Designing a minibinder against Methyltransferase type 11

The target is Methyltransferase type 11 from Pseudomonadota, possibly a single domain of it.

Target sequence: MVKDIIDKSDILGRVSSLKIIILELGCGPKKEYKDSIAIDLIDFPCVDIIGDILSVLRRFPDNSVAKIFSSHVFEHLEQLPEILLEIRRVLSSDGELDIKVPHFSNSFFYSDPTHKTFFGLYTFSYYFNDNLLGRGVPDYERIAGMELHSIKLIFKSYRPHYISHAIRKSVQWLVNLHPLLQEIYEESFVNFISCYEIHVVATKNHV

Starting binder sequence: DLFDKLNLIMVKGVINGVPIDEIKKRVKKEVKDNGEDDITDEEIDKIVEILVEMGKLFSPEIKKILKKILDKQ

Computed backbone of the complex, before any changes:
């Protein structure tokens, strides 16, 4: 059921006149993506459209959005498959979905009781066509017309320390040199040095 | 850039069996050649020791994979 939304600046009434529409899902108190239209349930000053993500997406026309950003939001969503289908619908041809989620080895985020989904290297391969990773996954959840463009494993420490930061960034560099190294890391080394977050970019196929 | 060069020195050193003291020397030289002044020799030693020690976890199989990947870079 579509819930009421609050479109502070009538962005939805102006979609056809806007050149490029960029959305940020679940922005919180500050936008991470400066030129985005920010969507959140809570009325922060930076939020352009107040509402439930699925309800807001349903108000956008087909093929109207060039890019969608989401940072540390997808892990909280009850209706992730439905939201991904709506994302596919609203994205324009060659449009991008840019997602950051906690990696399952991040013990601080793993402890968060509000998380509904835990993400690993292969999680988005269940949803999007995957020509990056060597190991296949079942396609039960596959959303037609979306392709994985890139996957990056991000390493950080909770408390910045010069040496710990340098070590983690060197590991990040090595792990992301090639998809095979990402797979080896998660299979064999994830228990020795935890991964902070996964950065995924998916694209809507041309048409 | 400098970061990529330092990581390359260390990874190639590990997979080719370069002694750790030589790896340290090469990293320090590269840092100095690029005019970097915010990291001490002692900090470099510690970082190299930790990363090279982690590299000892690489099986011969992983080292072979790394050689292939780096040769294509």
């Amino acid at each position: 059921m579509v819930k009421d939304i609050i479109d502070k600046s009538d962005i939805l009434g102006r979609v056809s006149s806007l050149k490029i529409i960029i959305l940020e899902l679940g922005c919180g108190p500050k936008k991470e993506y400066k030129d985005s239209i920010a969507i959140d349930l809570i009325d922060f000053p930076c939020v352009d459209i107040i509402g439930d993500i699925l309800s807001v997406l349903r108000r956008f026309p087909d093929n109207s959005v060039a890019k969608i950003f989401s940072s540390h939001v997808f892990e909280h969503l009850e209706q992730l498959p439905e939201i991904l289908l709506e994302i596919r619908r609203v994205l324009s041809s060659d449009g991008e979905l840019d997602i950051k989620v906690p990696h399952f080895s991040n013990s601080f985020f793993y402890s968060d009781p509000t998380h509904k989904t835990f993400f690993g290297l292969y999680t988005f391969s269940y949803y999007f066509n995957d020509n990056l990773l060597g190991r296949g996954v079942p396609d039960y959840e596959r959303i037609a017309g979306m392709e994985l463009h890139s996957i990056k494993l991000i390493f950080k420490s909770y408390r910045p320390h010069y040496i710990s930061h340098a070590i983690r960034k060197s590991v990040q560099w090595l792990v992301n040199l090639h998809p095979l190294l990402q797979e080896i890391y998660e299979e064999s080394f994830v228990n020795f040095i935890s991964c902070y977050e996964i950065h995924v970019v998916a694209t809507k196929n041309h048409v | 850039d400098l970061f990529d060069k330092l990581n390359l020195i260390m990874v190639k050193g590990v997979i080719n069996g370069v002694p750790i003291d030589e790896i340290k020397k090469r990293v320090k030289k590269e840092v100095k050649d690029n005019g970097e002044d915010d990291i001490t020799d002692e900090e470099i030693d510690k970082i190299v020791e930790i990363l090279v020690e982690m590299g000892k976890l690489f099986s011969p199989e992983i080292k072979k994979i790394l050689k292939k990947i780096l040769d294509k870079q």

All structures and binding outcomes here are computational predictions, and none has been measured.

1. Problem: E43, in the binder's third helix, only grazes the target's Y162. How does E43->I compare with its parent, the starting design? Solution: It underperforms in silico, so the parent stays. No reliable complex is predicted, and the faint original contact does not explain why.

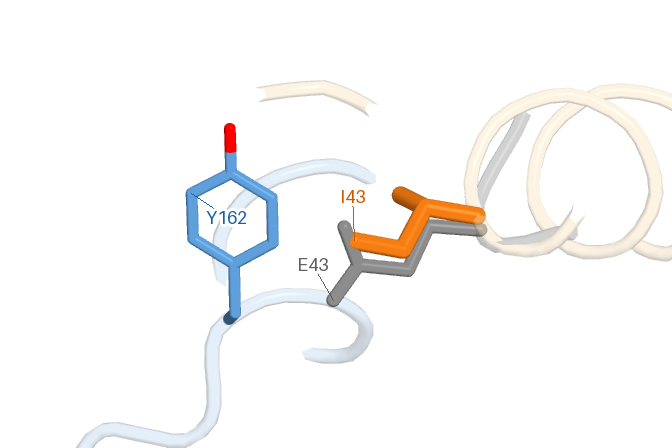
E43->I overlaid on the parent's pose, with the old side chain in gray, the new one in orange and target residue Y162 in blue. Dashes in these pictures mark polar contacts in a single prediction; some don't hold up in repeat predictions, and the text doesn't count them.

2. Problem: Binder L51, also in helix 3, rests against the target's I167 and S170. What does L51->P do? Solution: This replacement underperforms in silico and is dropped. The binder has no dependable placement, probably because proline, lacking a backbone NH, disrupts the helix.

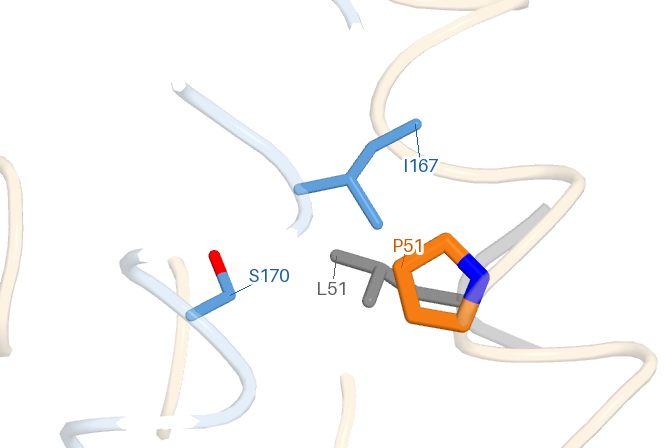
L51->P with target residues I167 and S170.

3. Problem: In helix 1, binder F3 lies against the target's K169 and W173. How does F3->L fare? Solution: It roughly matches the parent in silico and is not adopted. Leucine merely brushes target K169 and S170, which suggests that the ring's closer packing contributes little.

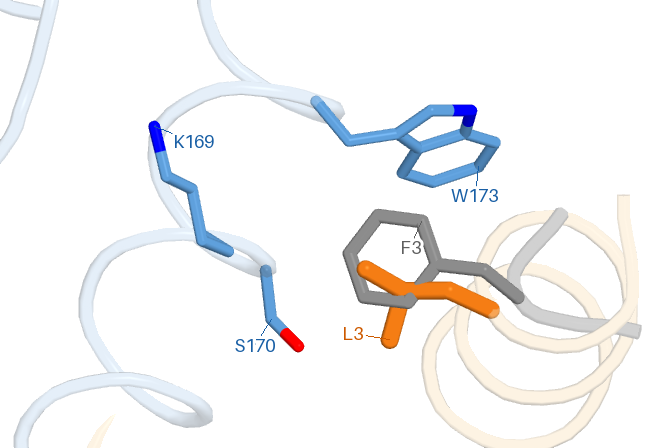
F3->L near target residues K169, S170 and W173.

4. Problem: Binder I65, in helix 4, contacts the target's L180. What follows from I65->Q? Solution: The variant underperforms in silico and is set aside. Glutamine still meets L180, while binder L57 loses target F189. A polar amide is probably a poorer partner for leucine.

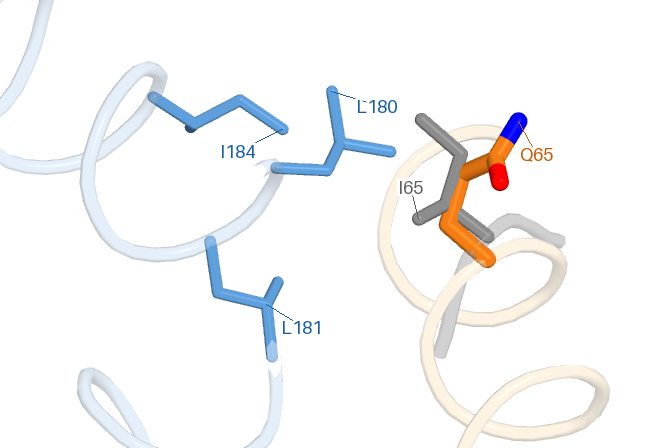
I65->Q beside target residues L180, L181 and I184.

5. Problem: N7, in binder helix 1, hydrogen-bonds to the target's S170 and sits against both it and W173. What is the effect of N7->L? Solution: In silico it underperforms by a wide margin, and N7 stays. No credible bound arrangement emerges. Leucine's side chain cannot hydrogen-bond, so it may leave the serine hydroxyl without a partner.

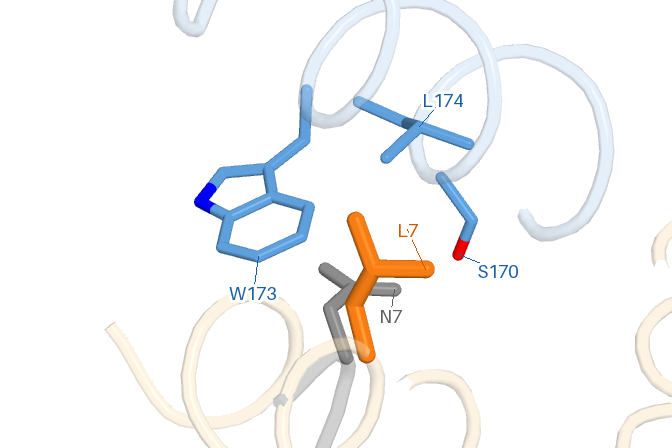
N7->L overlaid on the parent's pose, with target residues S170, W173 and L174.

6. Problem: Binder V11, a turn further along helix 1, touches the target's L174. What happens with V11->K? Solution: Lysine greatly underperforms valine in silico and is discarded. The complex cannot be modelled with confidence, plausibly because burying a charge beside leucine is costly.

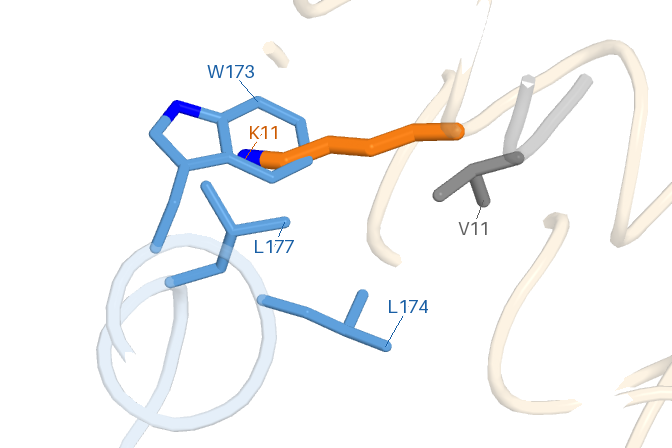
V11->K overlaid on the parent's pose, with target residues W173, L174 and L177.

7. Problem: D38, in a binder loop, makes glancing contact with the target's Y162. How does D38->M compare? Solution: It outperforms in silico and becomes the parent. Methionine also just skims Y162, and binder L57 loses target F189, so the contacts do not account for the gain.

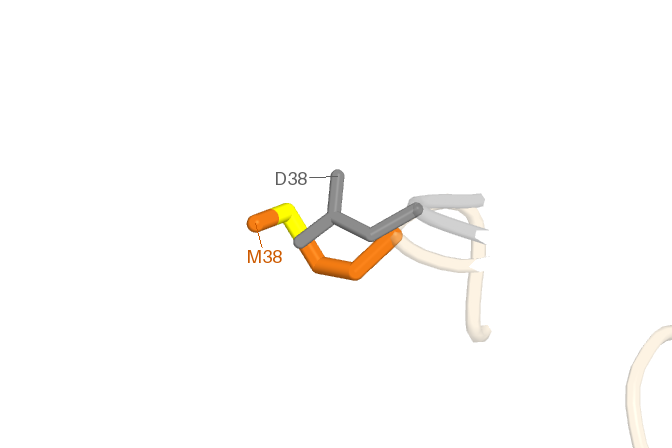
D38->M, with no target residue near enough to be drawn.

8. Problem: In this parent, I65 of helix 4 meets the target's L180 and I184. What does I65->D do? Solution: It underperforms heavily in silico, leaving the parent unchanged. No trustworthy pose results. Together with step 4, this suggests that the nonpolar patch disfavors polar side chains, especially charged ones.

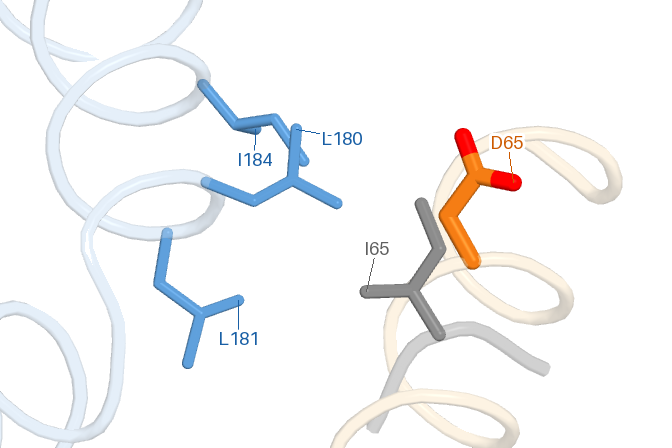
I65->D with target residues L180, L181 and I184.

9. Problem: Binder D4, in helix 1, forms a hydrogen bond with the target's W173. How does D4->W fare? Solution: The replacement outperforms the parent in silico and is carried forward with M38. Tryptophan lies against target W173 and L177, and this broader nonpolar contact seems to outweigh the lost bond.

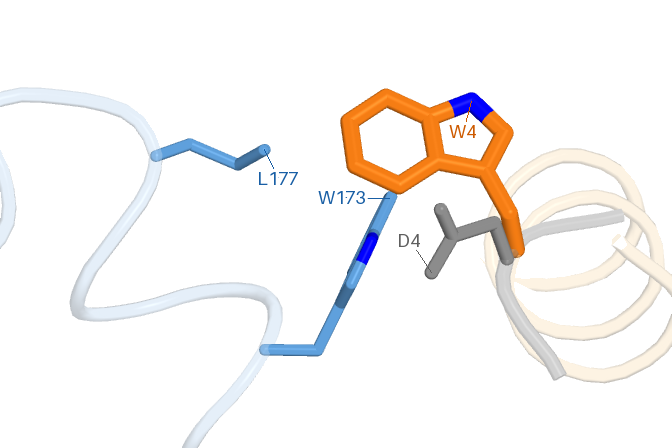
D4->W beside target residues W173 and L177.

10. Problem: Binder V11 in helix 1 still touches the target's L174. What comes of V11->W? Solution: This variant far outperforms in silico and is the new parent. Tryptophan hydrogen-bonds to target S170 at both backbone and side chain, and nestles among S170, V171, W173 and L174. Binder E43, M54 and F58 also gain contacts with target I163, V171 and F189, respectively. The indole probably fills space that valine left open, while its NH suits the serine.

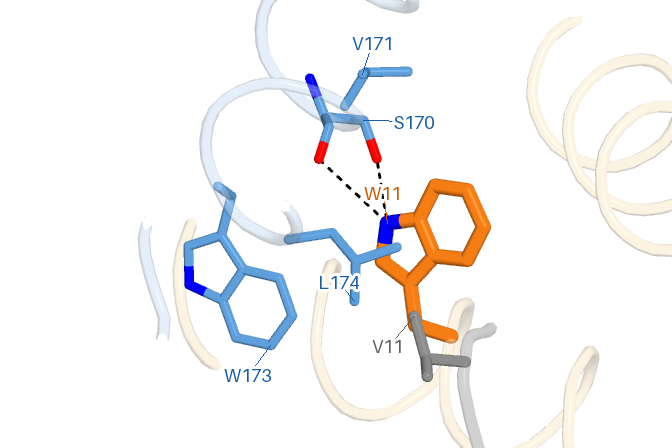
V11->W with target residues S170, V171, W173 and L174.

11. Problem: M54, in binder helix 3, leans on the target's I167 and V171. What does M54->Y change? Solution: The two designs perform about equally in silico, so methionine stays. Tyrosine keeps the same partners, suggesting that either side chain supplies enough nonpolar surface.

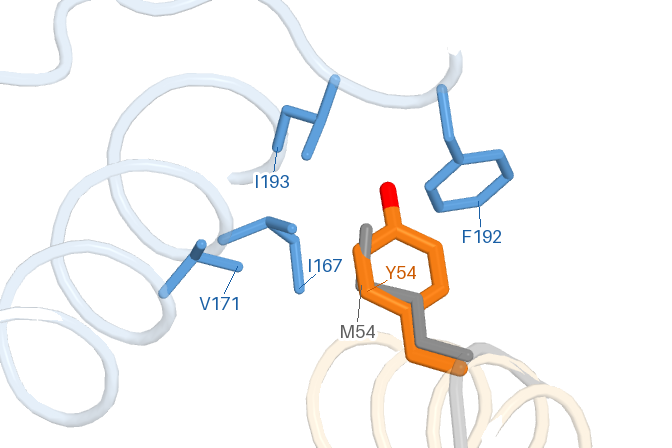
M54->Y near target residues I167, V171, F192 and I193.

12. Problem: Binder L51 in helix 3 contacts the target's I167 and S170. How does L51->H compare? Solution: It comes out about level in silico and is not kept. Histidine gives up I167 but touches and hydrogen-bonds to S170, while binder K46 takes over from E43 against target I163. The gains and losses may cancel.

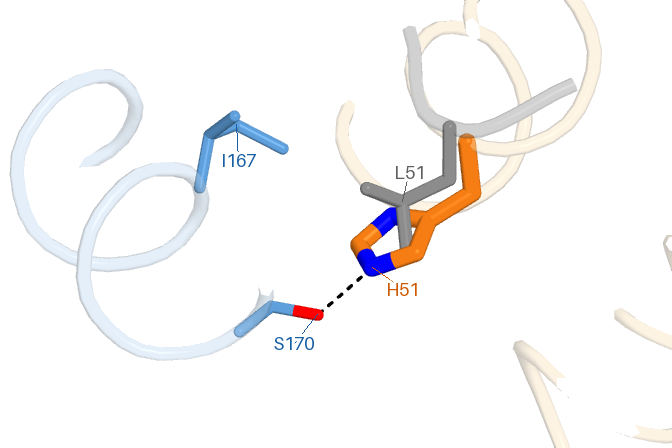
L51->H with target residues I167 and S170.

13. Problem: F3, in binder helix 1, sits against the target's K169 and W173. What follows from F3->W? Solution: Performance in silico hardly moves, and the parent stands. Tryptophan keeps K169 and trades W173 for target S170. As in step 3, the position appears tolerant of different hydrophobic side chains.

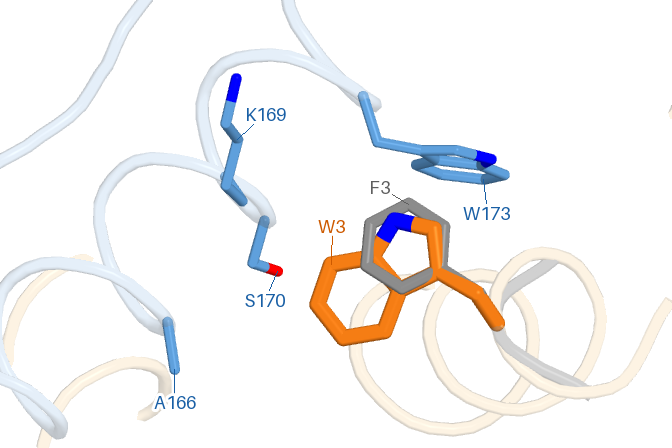
F3->W near target residues A166, K169, S170 and W173.

14. Problem: Binder N7 in helix 1 retains its hydrogen bond to target S170 and its contacts with S170 and W173. What does N7->I do? Solution: It underperforms sharply in silico and is dropped. Isoleucine touches both residues but makes no hydrogen bond. Binder F3 also loses target W173, W4 loses target L177, and W11 loses its bond to the S170 side chain. Given step 5, the small polar amide probably helps seat helix 1.

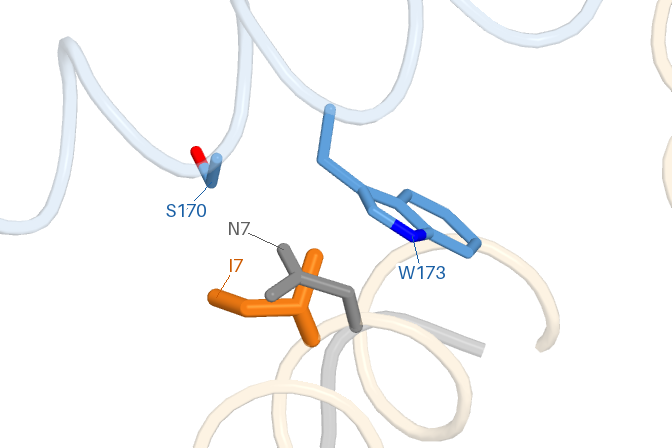
N7->I beside target residues S170 and W173.

15. Problem: W11, in binder helix 1, hydrogen-bonds to target S170 and contacts it along with V171, W173 and L174. How does W11->K fare? Solution: By a large margin, lysine underperforms in silico, so tryptophan remains. The prediction finds no convincing complex. As in step 6, a flexible, charged chain seems ill suited to this mostly nonpolar site.

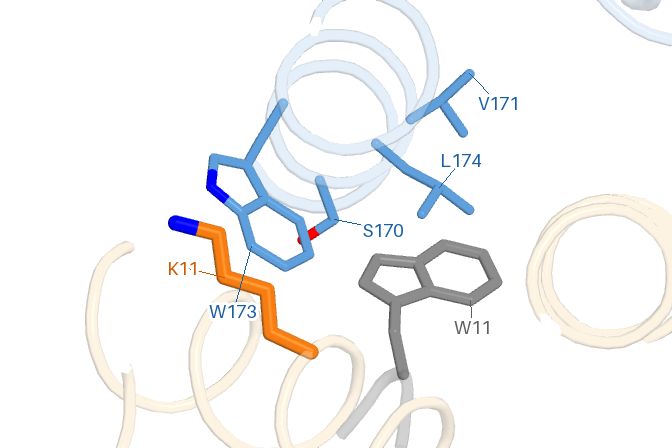
W11->K with target residues S170, V171, W173 and L174.

16. Problem: Binder L66, in helix 4, presses against the target's L174 and L181. What happens with L66->H? Solution: The variant underperforms severely in silico and is set aside. Its placement on the target is uncertain. A flat, polar imidazole is likely a poor substitute in a cluster of leucines.

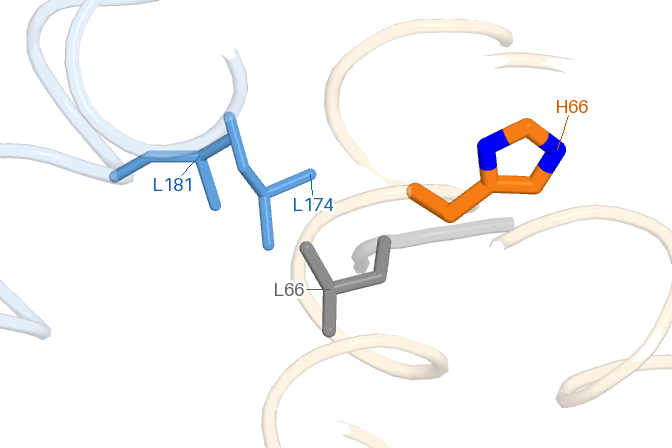
L66->H overlaid on the parent's pose, with target residues L174 and L181.

17. Problem: Binder L51 in helix 3 lies against the target's I167 and S170. What is the effect of L51->Y? Solution: Tyrosine greatly underperforms in silico, and the parent is retained. Like histidine, it loses I167 while touching and hydrogen-bonding to S170. Here, however, binder W4 loses target L177, N7 loses its packing against S170, and W11 loses its bond to the S170 backbone. Since histidine is tolerated, the likely cause is the larger ring displacing helix 1.

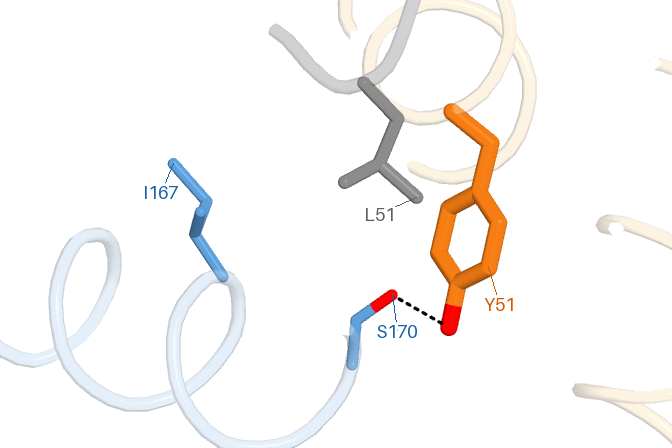
L51->Y with target residues I167 and S170.

The best design overall comes from step 10 and carries D38->M, D4->W and V11->W. It far outperforms the starting design in silico, and its interface is predicted with confidence.

Final binder sequence: DLFWKLNLIMWKGVINGVPIDEIKKRVKKEVKDNGEDMITDEEIDKIVEILVEMGKLFSPEIKKILKKILDKQ

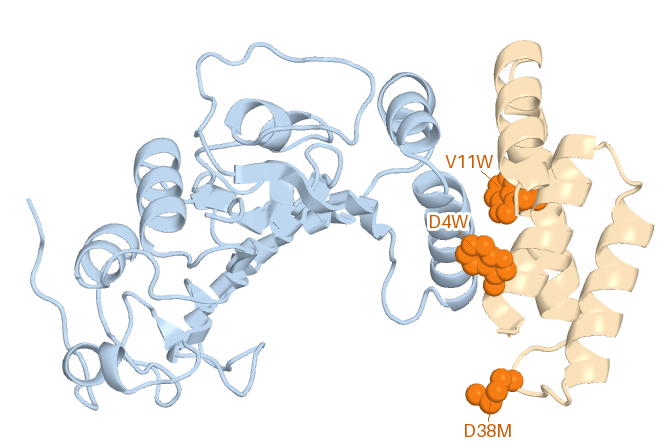
The whole final complex, with the target in pale blue, the binder in pale orange and the side chains that differ from the start as orange spheres.

The predictions favor a binder that covers this target's largely hydrophobic helical surface while giving S170 hydrogen-bond partners. In binder helix 1, that means tryptophan at 11 for both packing and hydrogen bonding, asparagine at 7 for target S170, and tryptophan at 4 against target W173 and L177. In helix 4, they favor aliphatic side chains, with I65 against target L180 and I184, and L66 against target L174 and L181.

Other binder positions allow more choice: phenylalanine, leucine or tryptophan at 3, methionine or tyrosine at 54, and leucine or histidine at 51. Methionine is favored over aspartate at 38, and glutamate over isoleucine at 43, for reasons the contacts leave unclear. The predictions argue against leucine or isoleucine at 7, lysine at 11, proline or tyrosine at 51, and polar or charged replacements at 65 and 66.